Antibody Fv mutations against a Mur ligase C-terminal domain

The binder covers a mostly helical surface of the target, along with adjoining strands and the tail of the chain. The target is a Mur ligase C-terminal domain-containing protein from Alphaproteobacteria, possibly just one domain of it, and the binder is an antibody Fv with a heavy and a light chain. Structures and outcomes alike are computed predictions, not measurements.

Target sequence: MGKIGSVSFVNDSKATNAEAAEKALTSFENIFWIAGGREKAGGIASLEPHFGRISRAFLIGEARDSFAKTLTGGVPTVLCENLAQATVAAAEAARRAGGDAVVLLSPAAASFDQFTSFEVRGDTFRDAVTTLIAETK

Starting Fv: VH: EVQLVESGGGLVQPGGSLRLSCAASGFTDGYYTFHWVRQAPGKGLEWVASIDLSDGSTSYADSVKGRFTISADTSKNTAYLQMNSLRAEDTAVYYCARDDLYTVVGFYLVYWGQGTLVTVSS VL: DIQMTQSPSSLSASVGDRVTITCRASQSIMFSLAWYQQKPGKAPKLLIYSAIFLASGVPSRFSGSRSGTDFTLTISSLQPEDFATYYCQQVFTDPSTFGQGTKVEIK

Co-folded model of the target and the binder:
């Protein structure tokens, strides 16, 4: 989807529940994870085996307080007002952390609290990333 | 109760040396960056140095490179600034500051000490 | 080194006024900018990090914005406790650098 230095950006907006998000989380390490939206039954508790892959979580939407509770003690979190803010925060954190980092939008939640569809959520992330990449050139 | 307390400031002649200490207490994590920021009387802020406690890496402002050394003793939660070859323009209040790993990444100065005055004068 | 140029150097304002302070970076720093408030005899206090995020405990009348290399701190309705000197800081690359400061005074 794009890079800034050693930071890769991955758009998995179609991950509308924890099971869907698991595939993306297991594909990467040093993940700066953007998650949240309208929570599904069970939340993100089933993802606990993979918390070690996540360096920091950037939480949005109705689920952000619930996800923060589940992540307590396992993954440092940042509460964000919207996806554009979360994208900026995650990119800055990833750049400063160093190594081969991944900024991953894999929300593990439905999009309808903030977006008309998960495609629009994905487009919003793509636009934010495109802006960030343009500003580094 | 999070607290940073600087000490070691005072009057010193040009060419002299001084060592500042920054004692941290009340923090619940051990992975953070200490910074020194100075402010000459009636002037603005100037970043001086930082040390990243996770790997010991250091960084310095050009105005102090080769003369100042930042270090830390993690067992005491204390950072130090060794200042050698002091000049009149080094006269300032020296602040110790640090990040908050749970809220702000690495380089944003969330916690500040009260400052310690260094006066370099003949 | 990246230079940060603040404007204005000082301003006078009344309680309730909308106040804006600008900081310009000499090169691209993306969103890696902080705003601090400092009162006489006190250490600075972080207001804004990553150009646009409000630090913990900071009133919502403070906001940050960015347009290219121009960064703005806005106080939507100035309060008596907001009379202070304000500094920007780039944290994009070492050495980190501050702007020269903007003093906000009572009109």
């Amino acid at each position: 989807m794009g890079k800034i230095g050693s930071v890769s950006f991955v758009n998995d907006s179609k991950a509308t529940n924890a099971e869907a998000a698991e595939k993306a989380l297991t594909s990467f390490e040093n993940i700066f994870w953007i998650a949240g939206g309208r929570e599904k039954a069970g939340g993100i508790a089933s993802l606990e085996p993979h918390f070690g892959r996540i360096s920091r979580a950037f939480l949005i939407g109705e689920a952000r307080d619930s996800f923060a509770k589940t992540l307590t003690g396992g993954v440092p979190t940042v509460l964000c007002e919207n996806l554009a803010q979360a994208t900026v925060a995650a990119a800055e954190a990833a750049r400063r952390a160093g190594g081969d980092a991944v900024v991953l939008l894999s929300p593990a939640a439905a999009s309808f609290d903030q977006f008309t569809s998960f495609e629009v959520r994905g487009d919003t992330f793509r636009d934010a990333v495109t802006t960030l990449i343009a500003e580094t050139k | 109760e999070v607290q940073l307390v600087e000490s070691g400031g005072g009057l010193v002649q040009p060419g002299g040396s001084l060592r500042l200490s920054c004692a941290a207490s009340g923090f619940t994590d051990g992975y953070y960056t200490f910074h020194w920021v100075r402010q000459a009387p009636g002037k603005g802020l100037e970043w001086v140095a930082s040390i990243d406690l996770s790997d010991g890496s250091t960084s310095y402002a050009d105005s102090v490179k080769g003369r100042f050394t930042i270090s830390a003793d993690t067992s005491k939660n204390t950072a130090y600034l060794q200042m050698n070859s002091l000049r009149a323009e080094d006269t300032a209040v020296y602040y110790c500051a640090r990040d908050d790993l749970y809220t702000v990444v690495g380089f944003y100065l969330v916690y500040w000490g009260q400052g310690t005055l260094v006066t370099v004068s003949s | 080194d990246i230079q940060m140029t603040q404007s204005p150097s000082s301003l006078s304002a009344s309680v309730g006024d909308r106040v804006t302070i600008t900081c310009r970076a000499s090169q691209s720093i993306m969103f890696s900018l902080a705003w601090y408030q400092q009162k006489p005899g006190k250490a600075p206090k972080l207001l804004i990090y990553s150009a646009i995020f409000l630090a913990s405990g900071v009133p919502s009348r403070f906001s940050g914005s960015r347009s290219g290399t121009d960064f703005t701190l806005t106080i939507s309705s100035l309060q008596p406790e907001d009379f202070a000197t304000y500094y920007c800081q780039q944290v994009f690359t070492d050495p980190s650098t501050f702007g020269q400061g903007t003093k906000v005074e009572i009109k």

Residues are numbered sequentially along each chain, not by an antibody numbering scheme. Each candidate is made from the best design so far, called the parent, and compared with it.

Candidate 1. Heavy Val104Pro is predicted to raise affinity. In CDR-H3, the valine has no consistent contact, whereas the proline rests against target Ala89 and Ala93. Heavy Val105 also comes to lie on target Glu92 and Arg96, and heavy Thr103 gains a backbone hydrogen bond to target Arg56. The compact, rigid ring probably suits the small alanines and steadies the loop. This becomes the parent.

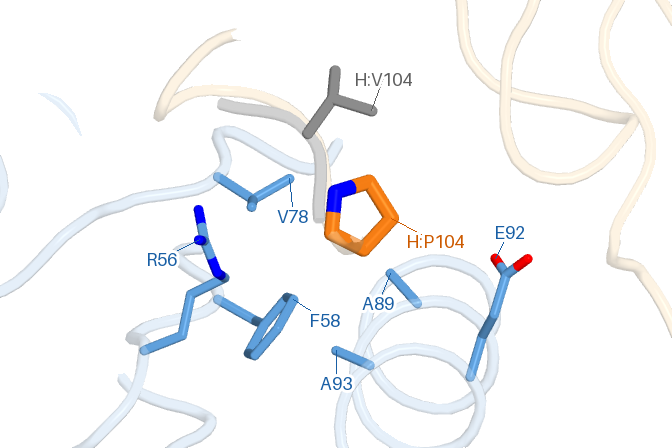
Heavy Val104Pro near target Arg56, Ala89 and Ala93, with the old binder laid onto the new pose, the old side chain gray, the new one orange and target residues blue. The close-ups each come from a single predicted structure, whose polar contacts are dashed; the text follows the consensus of the predictions, so the two can differ.

Candidate 2. With heavy Thr103Asp in place, the binder is predicted to underperform the parent. The aspartate keeps the backbone hydrogen bond to target Arg56 but forms no salt bridge with it. Heavy Tyr102 gains contact with target Thr77, while heavy Leu101 loses its bond to target Arg56 and light Ile52 leaves target Gln85. The added charge seems to disturb the loop without finding a partner.

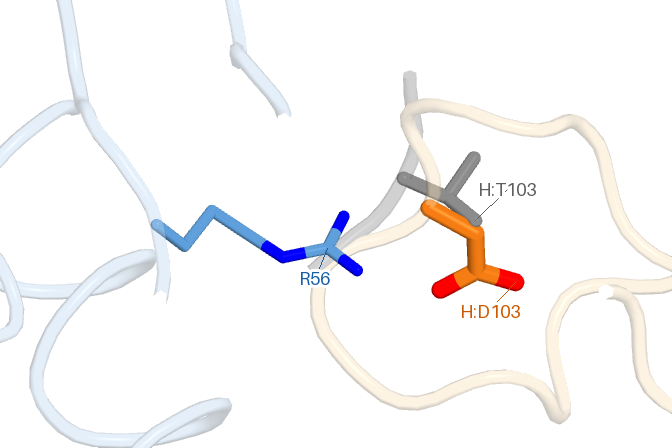
Heavy Thr103Asp beside target Arg56.

Candidate 3. Heavy Leu101Ile with light Tyr49Asp/Asp94Met greatly hurts predicted binding. In the parent, heavy Leu101 makes a backbone hydrogen bond to target Arg56, light Tyr49 in the framework grazes target Val78, and light Asp94 in CDR-L3 pairs with target Arg96. The variant cannot be placed reliably. Methionine cannot keep that salt bridge, but the three effects are inseparable.

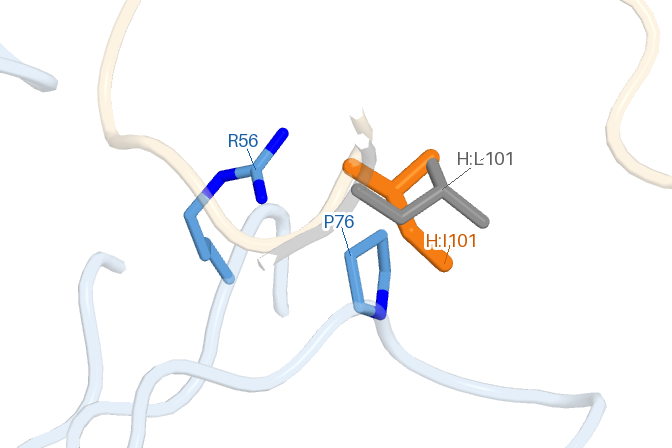
Heavy Leu101Ile near target Arg56 and Pro76, with the variant laid onto the earlier design's pose.

Candidate 4. As for heavy Thr103Ser with light Ser32Phe/Phe92Ile, the binder is expected to bind far worse. Light Phe32 in CDR-L1 presses on target Glu92 and Arg95 but lacks the hydroxyl that bonded to the glutamate. Light Ile92 in CDR-L3 only brushes target Arg95 and Arg96, where the phenylalanine's backbone bonded to both. Heavy Ser103 loses the bond to target Arg56, and the binder shifts. These combined polar losses may explain the drop.

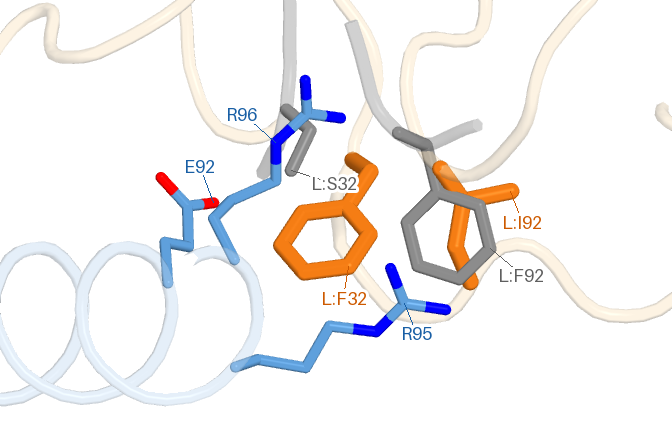
Light Ser32Phe/Phe92Ile with target Glu92, Arg95 and Arg96.

Candidate 5. Judged against the parent, heavy Leu101Ser/Tyr102Ile with light Ser50Glu has a much looser predicted hold. No dependable pose emerges. In the parent, heavy Leu101 bonds to target Arg56, heavy Tyr102 skims the target's strands, and light Ser50 in CDR-L2 hydrogen-bonds to target Glu92. Replacing that serine with glutamate would put like charges together, though the heavy mutations may matter as much.

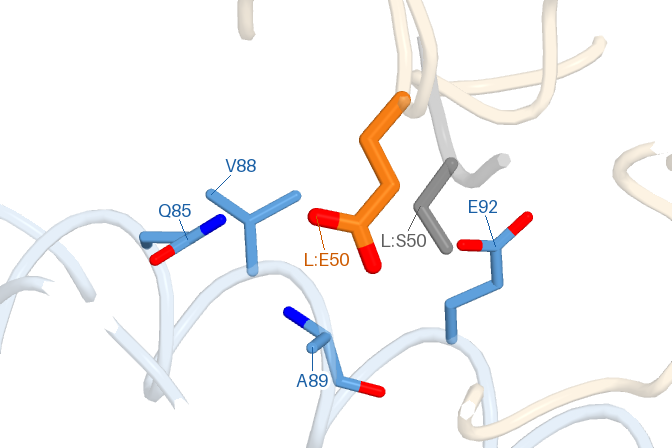
Light Ser50Glu near target Gln85, Val88, Ala89 and Glu92.

Candidate 6. For light Ser50Tyr, predicted binding is lower. The ring lies against target Val88 and Glu92, replacing the serine's hydrogen bond, and light Phe31 loses its contact with that valine. Heavy Leu101 gains a backbone bond to target Leu79, but both it and heavy Thr103 let go of target Arg56. Extra bulk appears to be a poor exchange for a short hydrogen-bond donor.

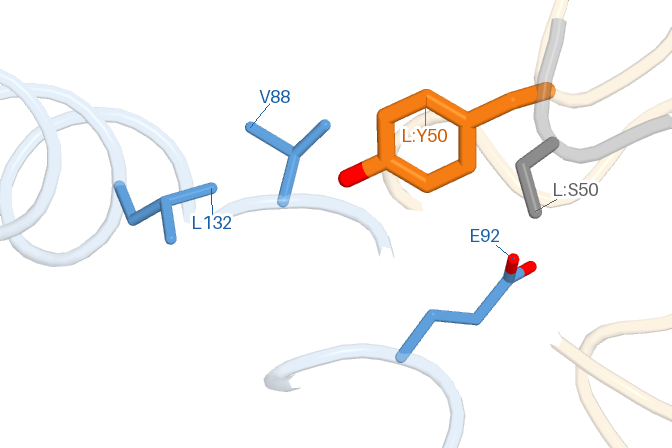
Light Ser50Tyr with target Val88, Glu92 and Leu132.

Candidate 7. Heavy Thr33Ser with light Met30Leu/Ser96Tyr is predicted to raise affinity. Heavy position 33 in CDR-H1 has no stable contact either way. Light position 30 in CDR-L1 trades packing on target Thr136 for faint contact with target Ile4 and Arg95, and light Tyr96 in CDR-L3 just reaches target Arg96. The binder shifts, moving heavy Pro104 off target Ala89 and onto target Val78, Cys80 and Gln85. This new seating may explain the gain, but no single mutation can be credited. All three enter the parent.

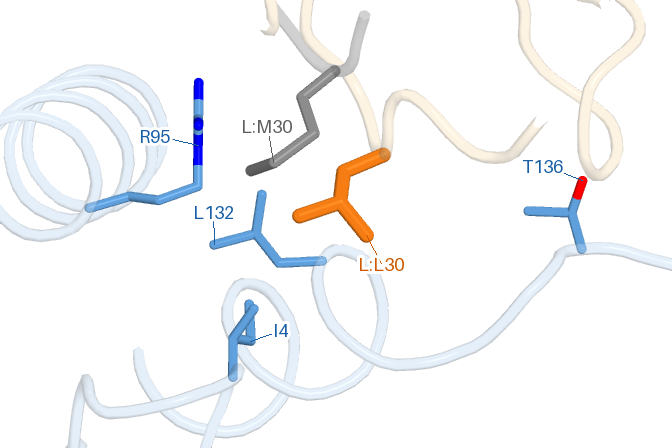
Light Met30Leu with target Ile4, Arg95, Leu132 and Thr136.

Candidate 8. With heavy Leu101Phe/Pro104Ser/Phe107Tyr in place, the binder is predicted to fall far below the parent. The pose moves, and heavy Ser104 keeps none of the proline's contacts. Heavy Tyr107 stays on target Arg96 but leaves target Ala93, while heavy Phe101, like the leucine, hardly meets the target. Weaker nonpolar packing along CDR-H3 is a plausible shared cause.

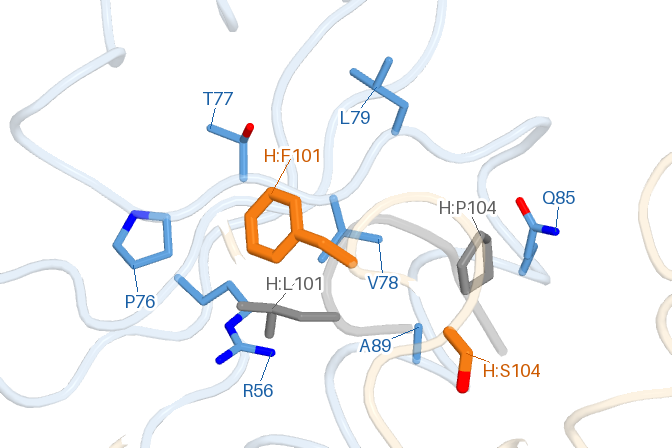
Heavy Leu101Phe/Pro104Ser near target Arg56, Val78, Leu79 and Gln85.

Candidate 9. Heavy Tyr32Asp with light Phe31Asn/Phe92Gln sharply reduces predicted binding and leaves the pose uncertain. In the parent, heavy Tyr32 in CDR-H1 packs against and hydrogen-bonds to target Arg56. Light Phe31 covers target Val88, Glu92 and Leu132, and light Phe92 holds target Arg95. Swapping three rings for smaller polar groups probably removes too much packing surface at once.

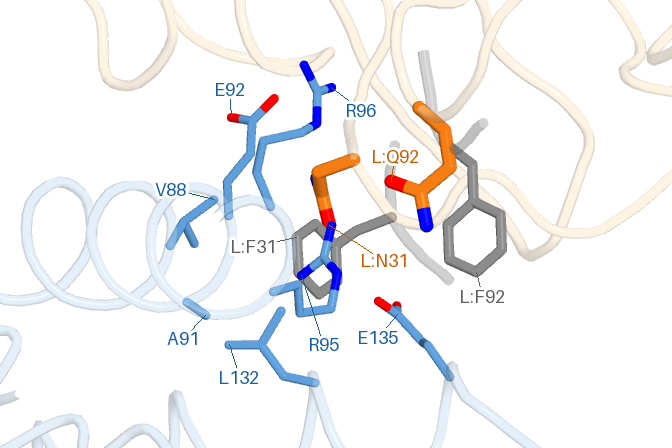
Light Phe31Asn/Phe92Gln near target Val88, Glu92, Arg95 and Leu132.

Candidate 10. As for heavy Leu101Tyr, the binder ends up with far weaker predicted binding. The leucine only skims target Arg56, Thr77 and Val78, while the tyrosine makes a backbone hydrogen bond to the arginine. Heavy Pro104 and Val105 regain target Ala89 and Glu92, respectively, and heavy Phe107 loses target Ala93. The contacts do not explain so large a drop.

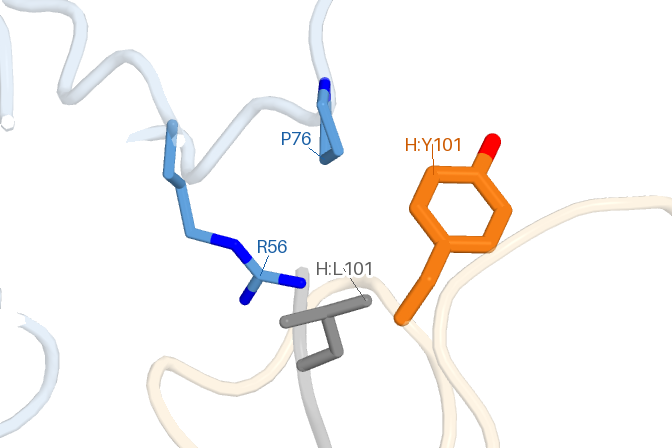
Heavy Leu101Tyr beside target Arg56 and Pro76.

Candidate 11. Judged against the parent, the light Tyr49Asn variant's modelled hold is far looser. In this parent the framework tyrosine hydrogen-bonds to target Gln85, whereas the shorter asparagine makes no lasting contact. The binder shifts, taking heavy Pro104 off target Val78, Cys80 and Gln85 and back to target Ala89. The tyrosine's reach seems to help maintain the parent's seating.

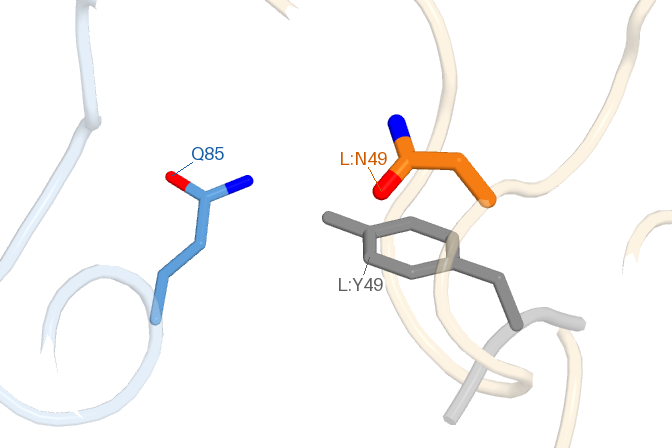
Light Tyr49Asn with target Gln85.

Candidate 12. For light Ser50Tyr, now on the current parent, predicted binding is much lower. The serine that bonds to target Glu92 is again replaced, and this time no credible pose results. The heavier penalty suggests that this parent has even less tolerance for a ring here.

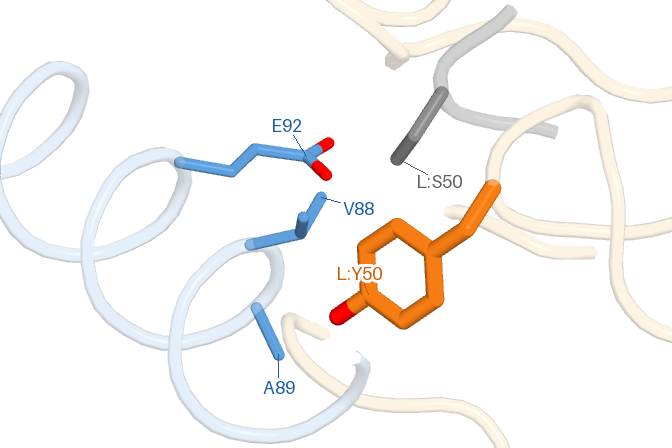
Light Ser50Tyr near target Val88, Ala89 and Glu92.

Candidate 13. Heavy Pro104Thr/Tyr108Glu with light Tyr96Phe is predicted to lower affinity. Heavy Tyr108 in CDR-H3 packs against and hydrogen-bonds to target Glu92, while its replacement brings a like charge close. Heavy Thr104 exchanges the proline's packing for a backbone bond to target Arg56, and light Phe96 loses touch with target Arg96. As the binder shifts, heavy Asp99 gains a salt bridge to target Arg96, but light Ser32 and Tyr49 lose their hydrogen bonds. Repulsion and lost packing may both contribute.

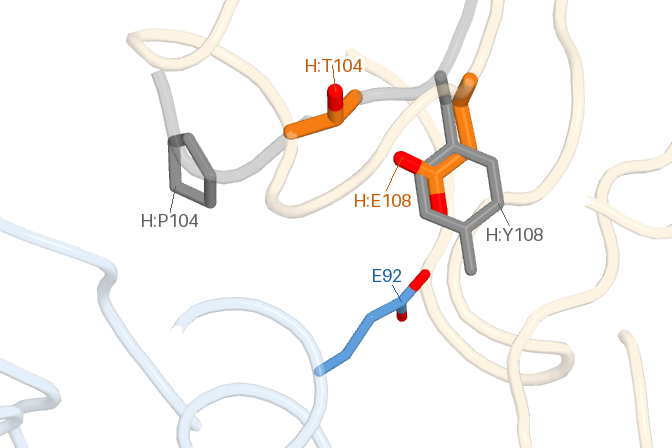
Heavy Pro104Thr/Tyr108Glu with target Glu92, the old binder laid onto the new pose.

Candidate 14. With heavy Tyr108His and light Leu30Val/Tyr49Gln in place, the binder is expected to trail the parent badly, and its position is unresolved. Light Leu30 has only marginal contacts to lose, but the two tyrosines bond to target Glu92 and Gln85. Their shorter replacements may not span those gaps, although no mutation is isolated here.

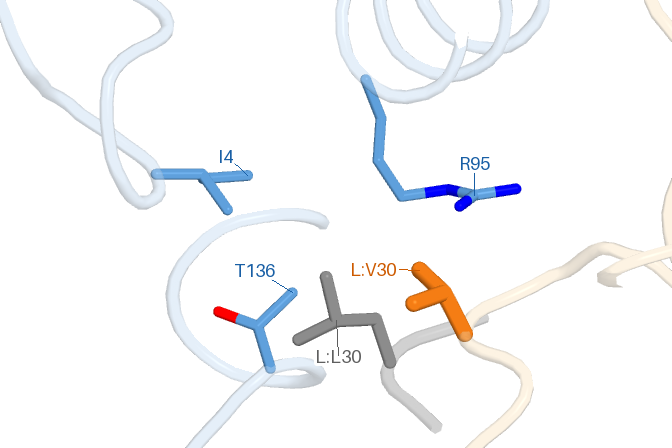
Light Leu30Val near target Ile4, Arg95 and Thr136.

Candidate 15. Light Ser50Pro hurts predicted binding. Proline has no hydrogen-bond donor for target Glu92 and makes only glancing contact with it and target Val88. Heavy Pro104 again slips from target Val78, Cys80 and Gln85 to target Ala89. Since both a compact and a bulky replacement fall short, the serine's hydrogen bond probably matters beyond its small size.

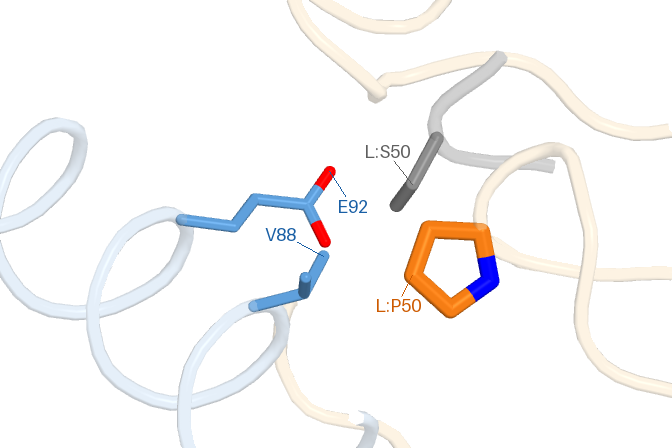
Light Ser50Pro with target Val88 and Glu92.

Candidate 16. As for light Val91Tyr, the binder is predicted to bind far worse and has no reliable placement. The valine, in CDR-L3, hydrogen-bonds to target Arg96 through its backbone. Tyrosine has the same backbone groups, so the likelier trouble is a ring too large to let the loop approach.

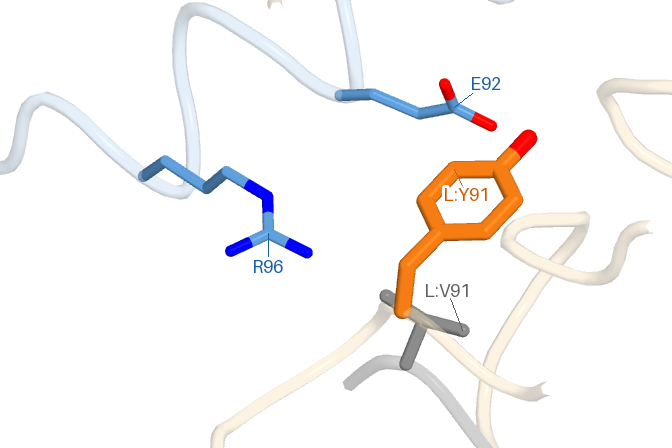
Light Val91Tyr near target Glu92 and Arg96.

Candidate 17. Judged against the parent, the light Phe31Leu variant's predicted hold is firmer. Leucine keeps the packing on target Val88 and Leu132 and drops the contact with target Glu92. Light Arg66 in the framework gains a hydrogen bond to the backbone of target Thr131. A smaller aliphatic side chain may fit this nonpolar patch better without crowding the glutamate. The mutation is kept.

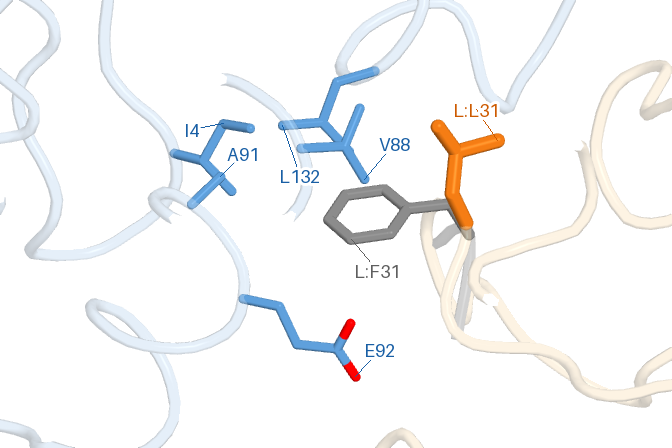
Light Phe31Leu with target Ile4, Val88, Glu92 and Leu132.

The best design overall is candidate 17, which carries heavy Thr33Ser/Val104Pro and light Met30Leu/Phe31Leu/Ser96Tyr. Its predicted binding is far better than that of the starting Fv, and its interface is modelled with confidence.

Final Fv: VH: EVQLVESGGGLVQPGGSLRLSCAASGFTDGYYSFHWVRQAPGKGLEWVASIDLSDGSTSYADSVKGRFTISADTSKNTAYLQMNSLRAEDTAVYYCARDDLYTPVGFYLVYWGQGTLVTVSS VL: DIQMTQSPSSLSASVGDRVTITCRASQSILLSLAWYQQKPGKAPKLLIYSAIFLASGVPSRFSGSRSGTDFTLTISSLQPEDFATYYCQQVFTDPYTFGQGTKVEIK

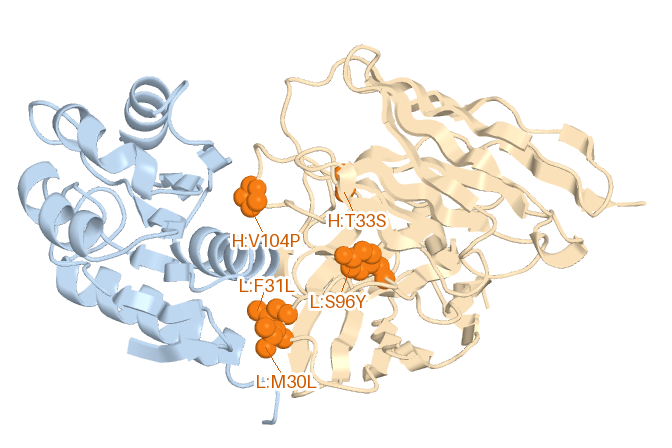
The whole final complex, with the target pale blue, the binder pale orange and side chains that differ from the start shown as orange spheres.

On this target, the predictions favor compact nonpolar side chains at two patches: heavy Pro104 against target Val78, Leu79, Cys80 and Gln85, and light Leu31 against target Val88 and Leu132. Target Glu92 is best met by uncharged hydroxyls. Heavy Tyr108 supplies one in the final design, and every replacement tried for light Ser50 fares worse. Target Gln85 favors the long reach of light Tyr49, with light Phe53 packing alongside.

Target Arg95 and Arg96 take backbone hydrogen bonds from light Phe92 and Val91, respectively, and aromatic packing from light Phe92, light Tyr96 and heavy Phe107. At the edges, heavy Tyr102 pairs backbone to backbone with target Leu79, light Leu30 rests on target Ile4, and light Ser28 and Arg66 hydrogen-bond to the target's C-terminal end.

The predictions argue against acidic side chains facing target Glu92 and wholesale replacement of packing residues with polar ones, though that evidence comes from combined mutations. Single mutations argue against tyrosine at light 50, light 91 or heavy 101, aspartate at heavy 103, and shortening light Tyr49. A new contact alone is no sign of progress, since several candidates gain one and still lose predicted affinity.